Biochemist: Which surface of the penicillinase repressor does this nanobody cover? These are the starting sequences.

Target: MARVRGFGELEANIMDRLWNRDPETDATVRDIFDQLSVERHIAYTTVMSTMDNLHGKGWLSRERDGKAYRYRPTMTREQHSARLMLEALSGGGRSEAVLSHFVAQIDAAESADLRAALRRLARKSSRK

Nanobody: EVQLVESGGGLVQAGGSLRLSCVASGINLRLSAIAWYRQPPGNERDWVATILFDGANYADSVKGRFTVSRDNAKNTLYLQMNSLEPEDTATYYCWDLYKEIWGQGTLVTVSS

Computed backbone of the complex, before any changes:
Amino acid sequence: MARVRGFGELEANIMDRLWNRDPETDATVRDIFDQLSVERHIAYTTVMSTMDNLHGKGWLSRERDGKAYRYRPTMTREQHSARLMLEALSGGGRSEAVLSHFVAQIDAAESADLRAALRRLARKSSRK
Amino acid sequence: EVQLVESGGGLVQAGGSLRLSCVASGINLRLSAIAWYRQPPGNERDWVATILFDGANYADSVKGRFTVSRDNAKNTLYLQMNSLEPEDTATYYCWDLYKEIWGQGTLVTVSS
Repeated sequence: MARVRGFGELEANIMDRLWNRDPETDATVRDIFDQLSVERHIAYTTVMSTMDNLHGKGWLSRERDGKAYRYRPTMTREQHSARLMLEALSGGGRSEAVLSHFVAQIDAAESADLRAALRRLARKSSRK
Repeated sequence: EVQLVESGGGLVQAGGSLRLSCVASGINLRLSAIAWYRQPPGNERDWVATILFDGANYADSVKGRFTVSRDNAKNTLYLQMNSLEPEDTATYYCWDLYKEIWGQGTLVTVSS
């Protein structure tokens, strides 16, 4: 998971929390710290510095609101995940073989979603 | 090598428009996520917009006024800025999120 996303463990957890929020909402360091500290032993300053680093790397935008910054992801989880899938497909050998192994291992819901997406693409192409 | 080069900055009156360009070299645009950032004088860099193969995301402060686009034949990304305000004065940068590469920046000054 973390290797595929390109994030360290804490970075991935922070992005996960932000991506689970409504895309139109933002969060403070306090909001994220409160969520994480329920599940793990972590310092507020560690969360703060990690969110600052994610901002510096372009994964989060932020705006000052009085004394605190409010953070928001610069892309959706789905946008990031789709890019990771495409990267793996492009660099992973013959795409036909990669896709064959992929479809052999996805579950029924994922298979249905994939088939639906492909049908939409095929209908778009055939209407030319 | 891999680089991003911004251009198109300049002086413009409030209410005006300007189009910035970001020429990408050595970058596969299909696999890229390129963002526009801006750094107002004396302030930190702020996210403006991210361009993706199937759309774009915008900061609230520019939504409806700024549009990103791409020209794959020229390997170039654009930021169209309309209804400019003095608060839009900044050095504008493009950033490749996955390769972690900044361009050199282009200055936009919006006069009142």

Structural biologist: It covers the target's helix end and loop around K57 to W59, the neighbouring strands, the loop holding T74 and M75, and the helix from Q79 to S90. Nanobody numbering is sequential along the chain. All structures and binding changes here are computed, not measured.

Biochemist: What do A59V in CDR2 and L97I in CDR3 do together?

Structural biologist: They are predicted to strengthen binding. Valine reaches target E63, which alanine does not hold steadily. Isoleucine keeps leucine's contacts with target G58 and W59 but loses M75. Polar contacts also shift, including a new salt bridge from binder D46 to target R62. Neither mutation can take sole credit, and both enter the running best.

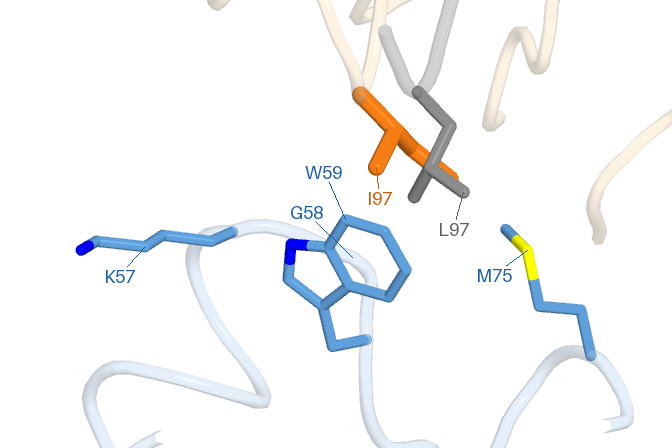
L97I beside target K57, G58, W59 and M75, with the old side chain gray, the new one orange and target residues blue. Only one of the repeated predictions is pictured each time, with dashes for its possible hydrogen bonds; the description keeps to bonds found in a majority of the models.

Biochemist: What about L31F in CDR1 with E100M in CDR3?

Structural biologist: That pair is predicted to weaken binding, so it is dropped. Phenylalanine keeps the backbone hydrogen bond to target R83 and the packing on L86, but trades E87 for S90. Methionine loses glutamate's faint contact with target K57. Either the ring's bulk or the missing charge could be responsible.

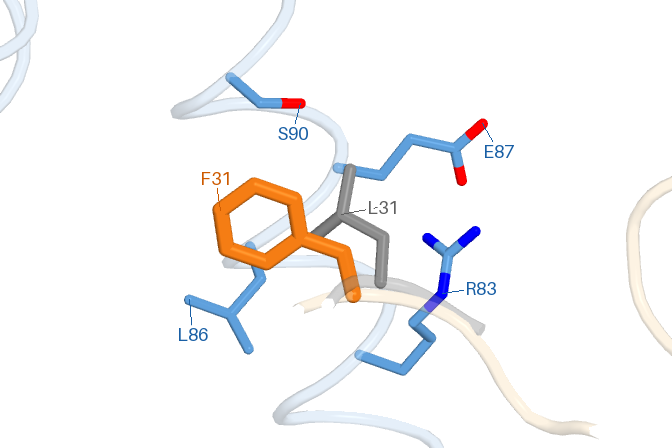
L31F with target R83, L86, E87 and S90.

Biochemist: And Y98H, in CDR3?

Structural biologist: Predicted binding weakens, and tyrosine stays. It lies against target W59, M75, H80 and R83 and hydrogen-bonds to H80, whereas histidine keeps only W59 and R83. The smaller ring apparently cannot span this site.

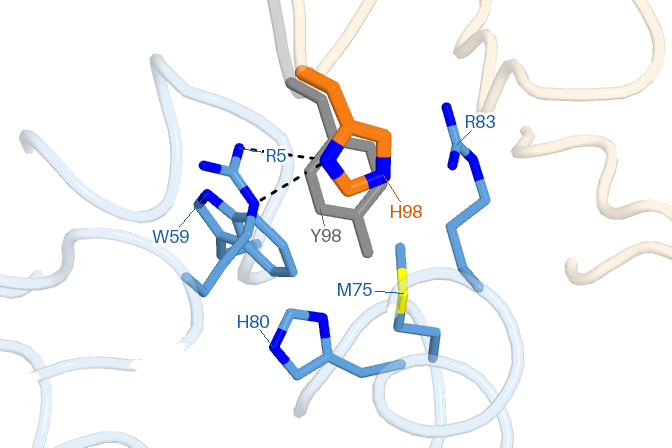
Y98H with target W59, M75, H80 and R83.

Biochemist: Does N57K in CDR2 change anything?

Structural biologist: Predicted binding is about the same, so it is not kept. Asparagine hydrogen-bonds to the backbone of target T74, while the longer lysine bonds to that of P73 and rests on T74. Binder D46 also gains a hydrogen bond to target H55, with no net benefit.

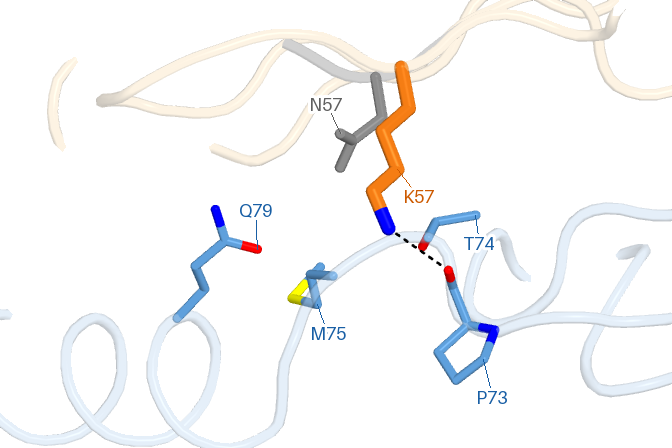
N57K with target P73, T74, M75 and Q79.

Biochemist: How does T50Y, also in CDR2, fare?

Structural biologist: It makes little difference to predicted binding, and threonine remains. Threonine only grazes target T74, while tyrosine lies against both T74 and M75. There seems to be room for a ring, but no reward for it.

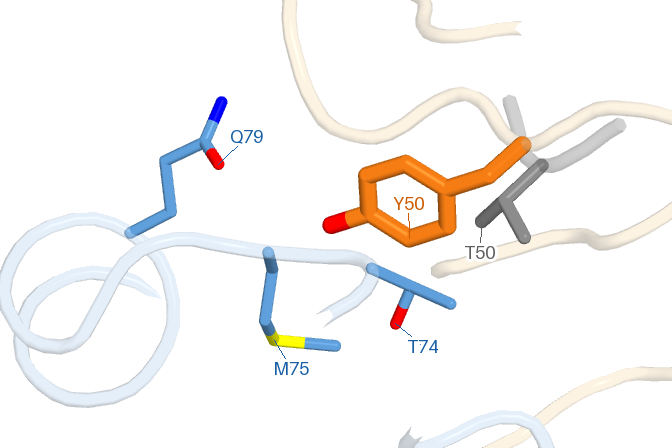
T50Y with target T74, M75 and Q79.

Biochemist: What happens with I97R?

Structural biologist: It is predicted to weaken binding sharply and is discarded. Isoleucine sits on target G58 and W59, but with arginine the nanobody has no reliable placement. A long, charged side chain probably suits this nonpolar patch poorly.

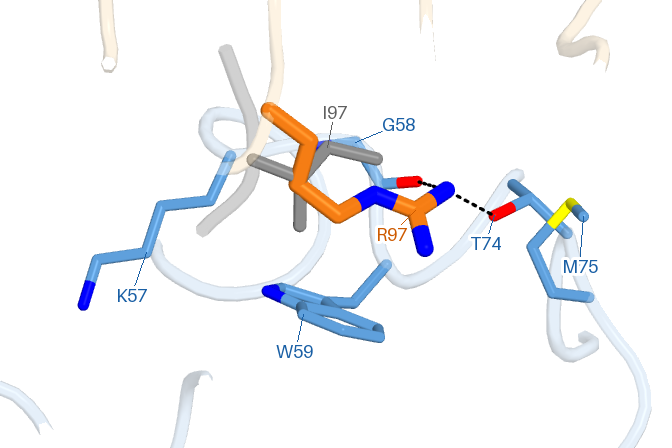
I97R with target K57, G58, W59, T74 and M75.

Biochemist: And W95Y, in CDR3?

Structural biologist: This variant is predicted to strengthen binding and becomes the running best. Both residues lie against target K57 and hydrogen-bond to its backbone, so the contacts do not explain the gain. The smaller ring may simply fit the helix end more comfortably.

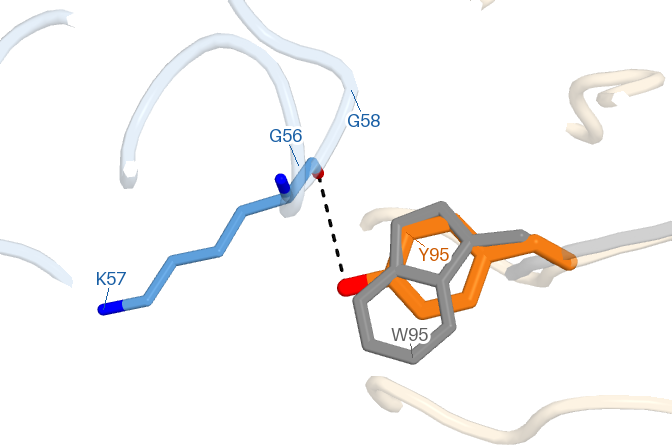
W95Y with target G56, K57 and G58.

Biochemist: Suppose R30L in CDR1 is combined with Y98H?

Structural biologist: Binding is predicted to weaken greatly, so neither is kept. Leucine hardly reaches target L86, where arginine packs. Histidine again loses target M75 and H80, though it now hydrogen-bonds to R83, and binder W47 loses its backbone bond to target H55. Y98H is unfavorable alone, so it probably accounts for part of the drop.

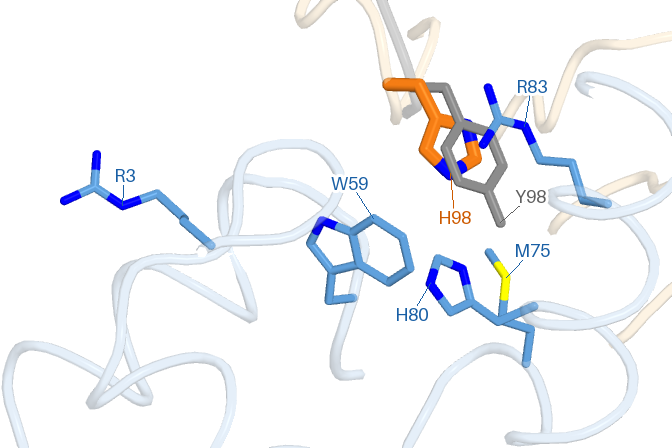
Y98H with target W59, M75, H80 and R83.

Biochemist: What of L31I together with the reversion V59A?

Structural biologist: Predicted binding holds steady, and the running best stands. Isoleucine preserves leucine's contacts with target R83 and L86, while alanine gives up most of the contact with E63. Binder I97 picks up target M75, and binder W47 loses its bond to target H55. The mutations could each be neutral, or they could cancel.

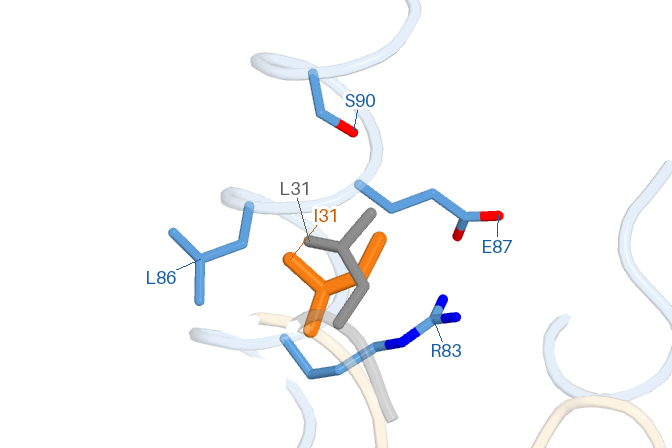
L31I with target R83, L86, E87 and S90.

Biochemist: How about L52R in CDR2?

Structural biologist: The prediction is much weaker binding, so leucine stays. It nestles against target M75 and Q79, whereas arginine leaves no dependable model of the complex. Burying a charge against methionine is a plausible cause.

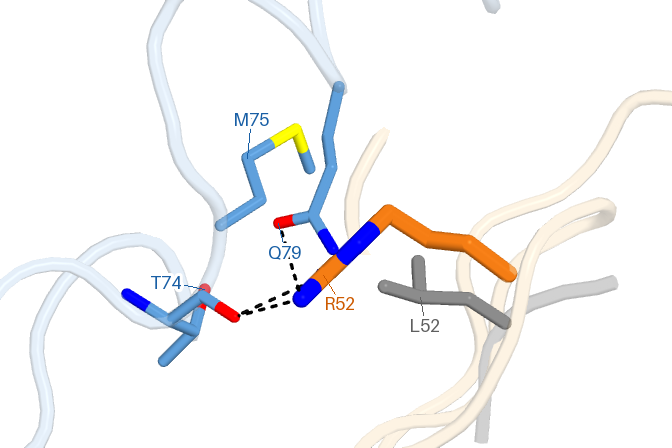
L52R with target T74, M75 and Q79.

Biochemist: And L31V alone?

Structural biologist: Binding is predicted to be essentially unchanged, and the variant is set aside. Valine retains the packing on target L86 and the bond to R83. That bond comes from the binder's backbone, which may be why a shorter side chain is tolerated.

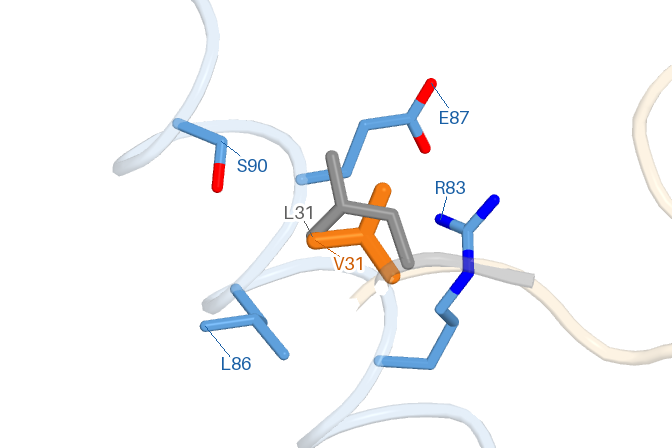
L31V with target R83, L86, E87 and S90.

Biochemist: What comes of R30Q with I97L?

Structural biologist: Together they are predicted to weaken binding and are not carried forward. Glutamine only brushes target L86, perhaps lacking arginine's reach. Leucine adds target M75 and binder N57 gains a hydrogen bond to target Q79, but binder W47 loses its bond to target H55. The cost cannot be assigned to either mutation.

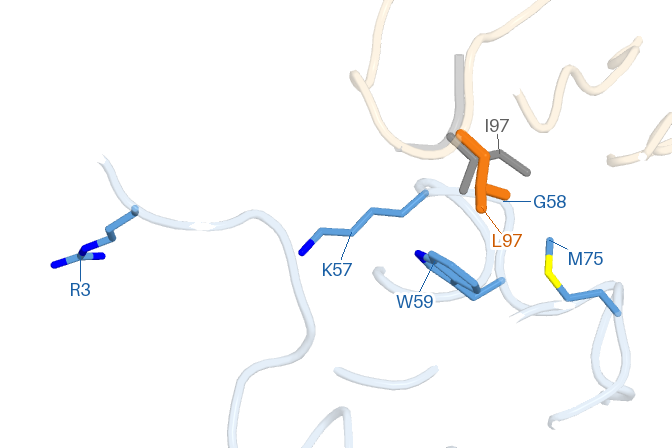
I97L with target K57, G58, W59 and M75.

Biochemist: What if L31I and N57K come together?

Structural biologist: The combination is predicted to strengthen binding, making it the running best. Isoleucine keeps target R83 and L86, and lysine moves the hydrogen bond from the backbone of target T74 to that of P73. Binder D46 and D54 gain hydrogen bonds to target H55 and Q79 respectively, and binder I97 reaches target M75. Both mutations appear in earlier neutral variants, so the benefit may depend on their context.

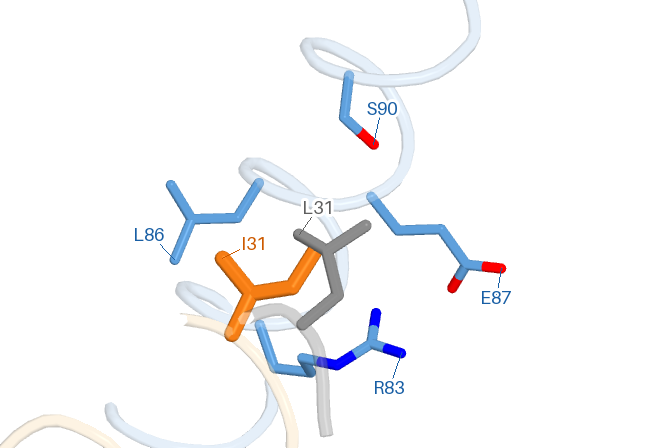
L31I with target R83, L86, E87 and S90.

Biochemist: How does I97W do?

Structural biologist: A large loss of binding is predicted, so isoleucine remains. It fits against target G58, W59 and M75, while tryptophan yields no trustworthy docked arrangement. Taken with arginine, this suggests that the site limits size, so being hydrophobic is not enough.

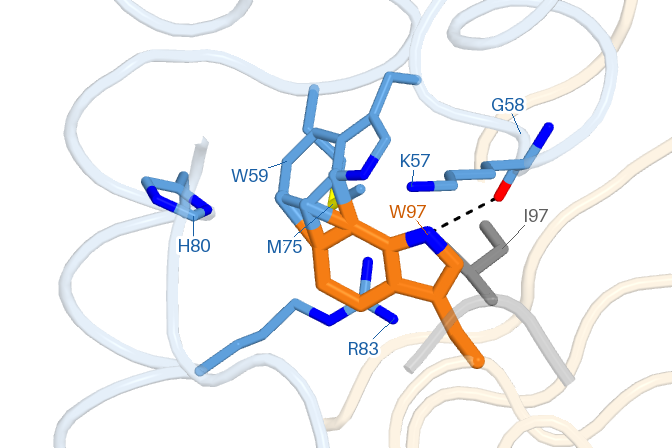
I97W with target G58, W59, M75, H80 and R83.

Biochemist: And L52M?

Structural biologist: It leaves predicted binding about level and is not adopted. Methionine covers target M75 and Q79 just as leucine does. Given the arginine result, nonpolar character seems to matter more here than exact shape.

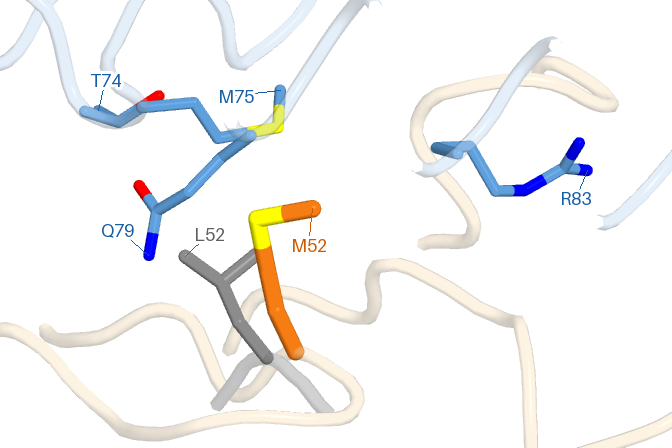
L52M with target T74, M75, Q79 and R83.

Biochemist: What does S32A in CDR1 do?

Structural biologist: It is predicted to strengthen binding and joins the running best. Serine and alanine both just skim target R83, but neighbouring binder I31 now packs against that arginine. Removing the hydroxyl may let the loop settle closer, an indirect effect.

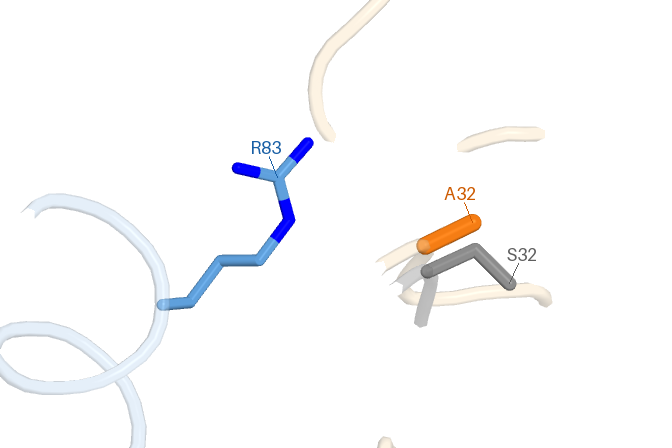
S32A with target R83.

Biochemist: What about reverting both Y95W and I97L?

Structural biologist: Predicted binding weakens, so tyrosine and isoleucine stay. Tryptophan makes the same contacts with target K57, but leucine now touches only G58, losing W59 and M75. The result agrees with the earlier preference for tyrosine, though it does not isolate leucine's share.

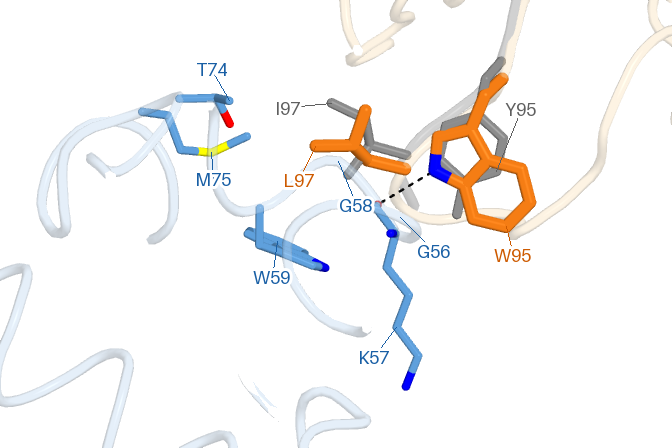
I97L and Y95W with target K57, G58, W59 and M75.

Biochemist: And N28I in CDR1 with Y95S?

Structural biologist: This variant is predicted to weaken binding and is left behind. Binder position 28 stays at the fringe of target S90 with either residue. Serine loses both tyrosine's packing on target K57 and its hydrogen bond, which makes it the likelier cause, although the mutations come together.

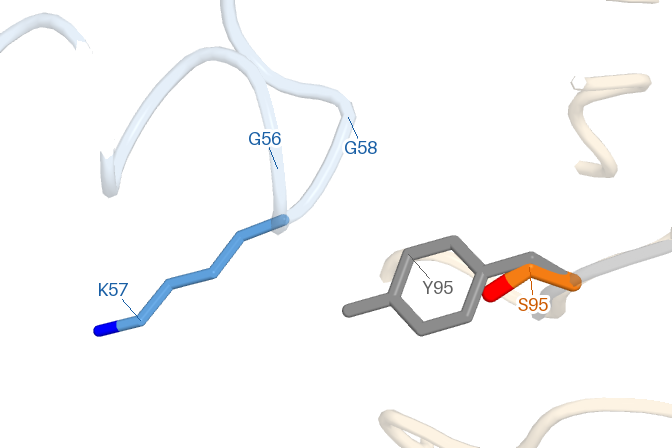
Y95S with target G56, K57 and G58.

Biochemist: What is the effect of T50P?

Structural biologist: It is predicted to weaken binding severely, and threonine is retained. Proline loses only a light touch on target T74, but the changes spread. Binder Y37, F53 and D54 lose contacts with target G56, A82 and Q79 respectively, while binder I51 gains target M75. Since tyrosine is tolerated here, proline probably distorts the backbone supporting CDR2.

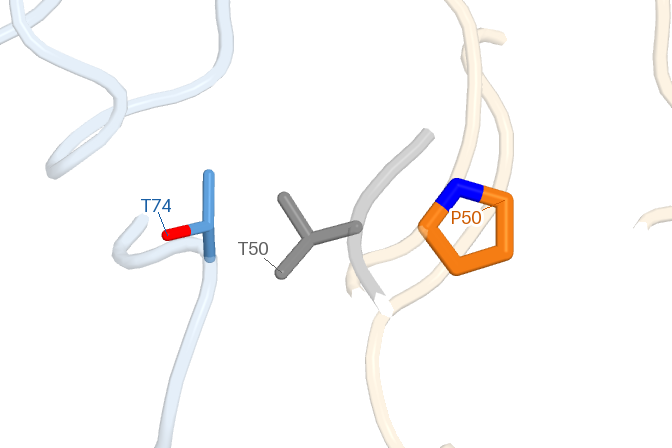
T50P with target T74.

Biochemist: Which design is best overall?

Structural biologist: The one carrying L31I, S32A, N57K, A59V, W95Y and L97I. It is predicted to bind much more strongly than the start, with a confidently modelled interface.

Its sequence is: EVQLVESGGGLVQAGGSLRLSCVASGINLRIAAIAWYRQPPGNERDWVATILFDGAKYVDSVKGRFTVSRDNAKNTLYLQMNSLEPEDTATYYCYDIYKEIWGQGTLVTVSS

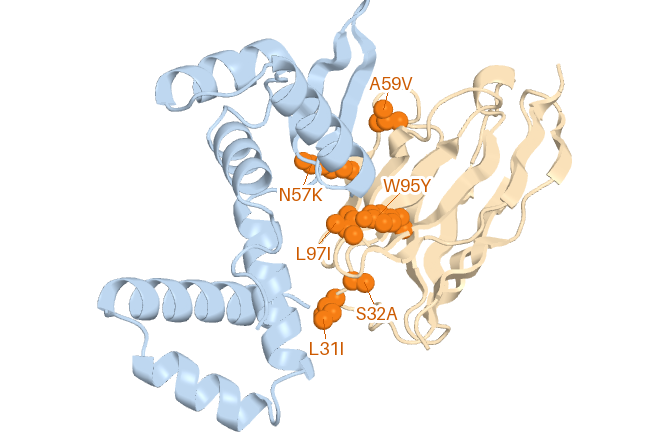
The whole final complex, with the target pale blue, the binder pale orange and side chains that differ from the start as orange spheres.

Biochemist: So what does this target want from a binder?

Structural biologist: The predictions favor well-fitted nonpolar and aromatic side chains around target W59 and M75. On the binder, that means isoleucine at 97, leucine or methionine at 52, and tyrosine at 98, which also hydrogen-bonds to target H80. Tyrosine at 95 suits target K57 and its backbone.

Along the target helix bearing R83 and L86, they favor an aliphatic residue at binder position 31 and alanine at 32, with F53 adding packing. Lysine at 57 is favored alongside isoleucine at 31. The binder's framework contributes too, through Y37, W47 and salt bridges from E44 and D46 to target R62, though no variant tests these directly.

The predictions argue against arginine at binder positions 52 or 97, tryptophan at 97, histidine at 98 and proline at 50. Replacing binder R30, putting phenylalanine at 31 or shrinking 95 to serine also looks unfavorable, but that evidence comes only from paired mutations.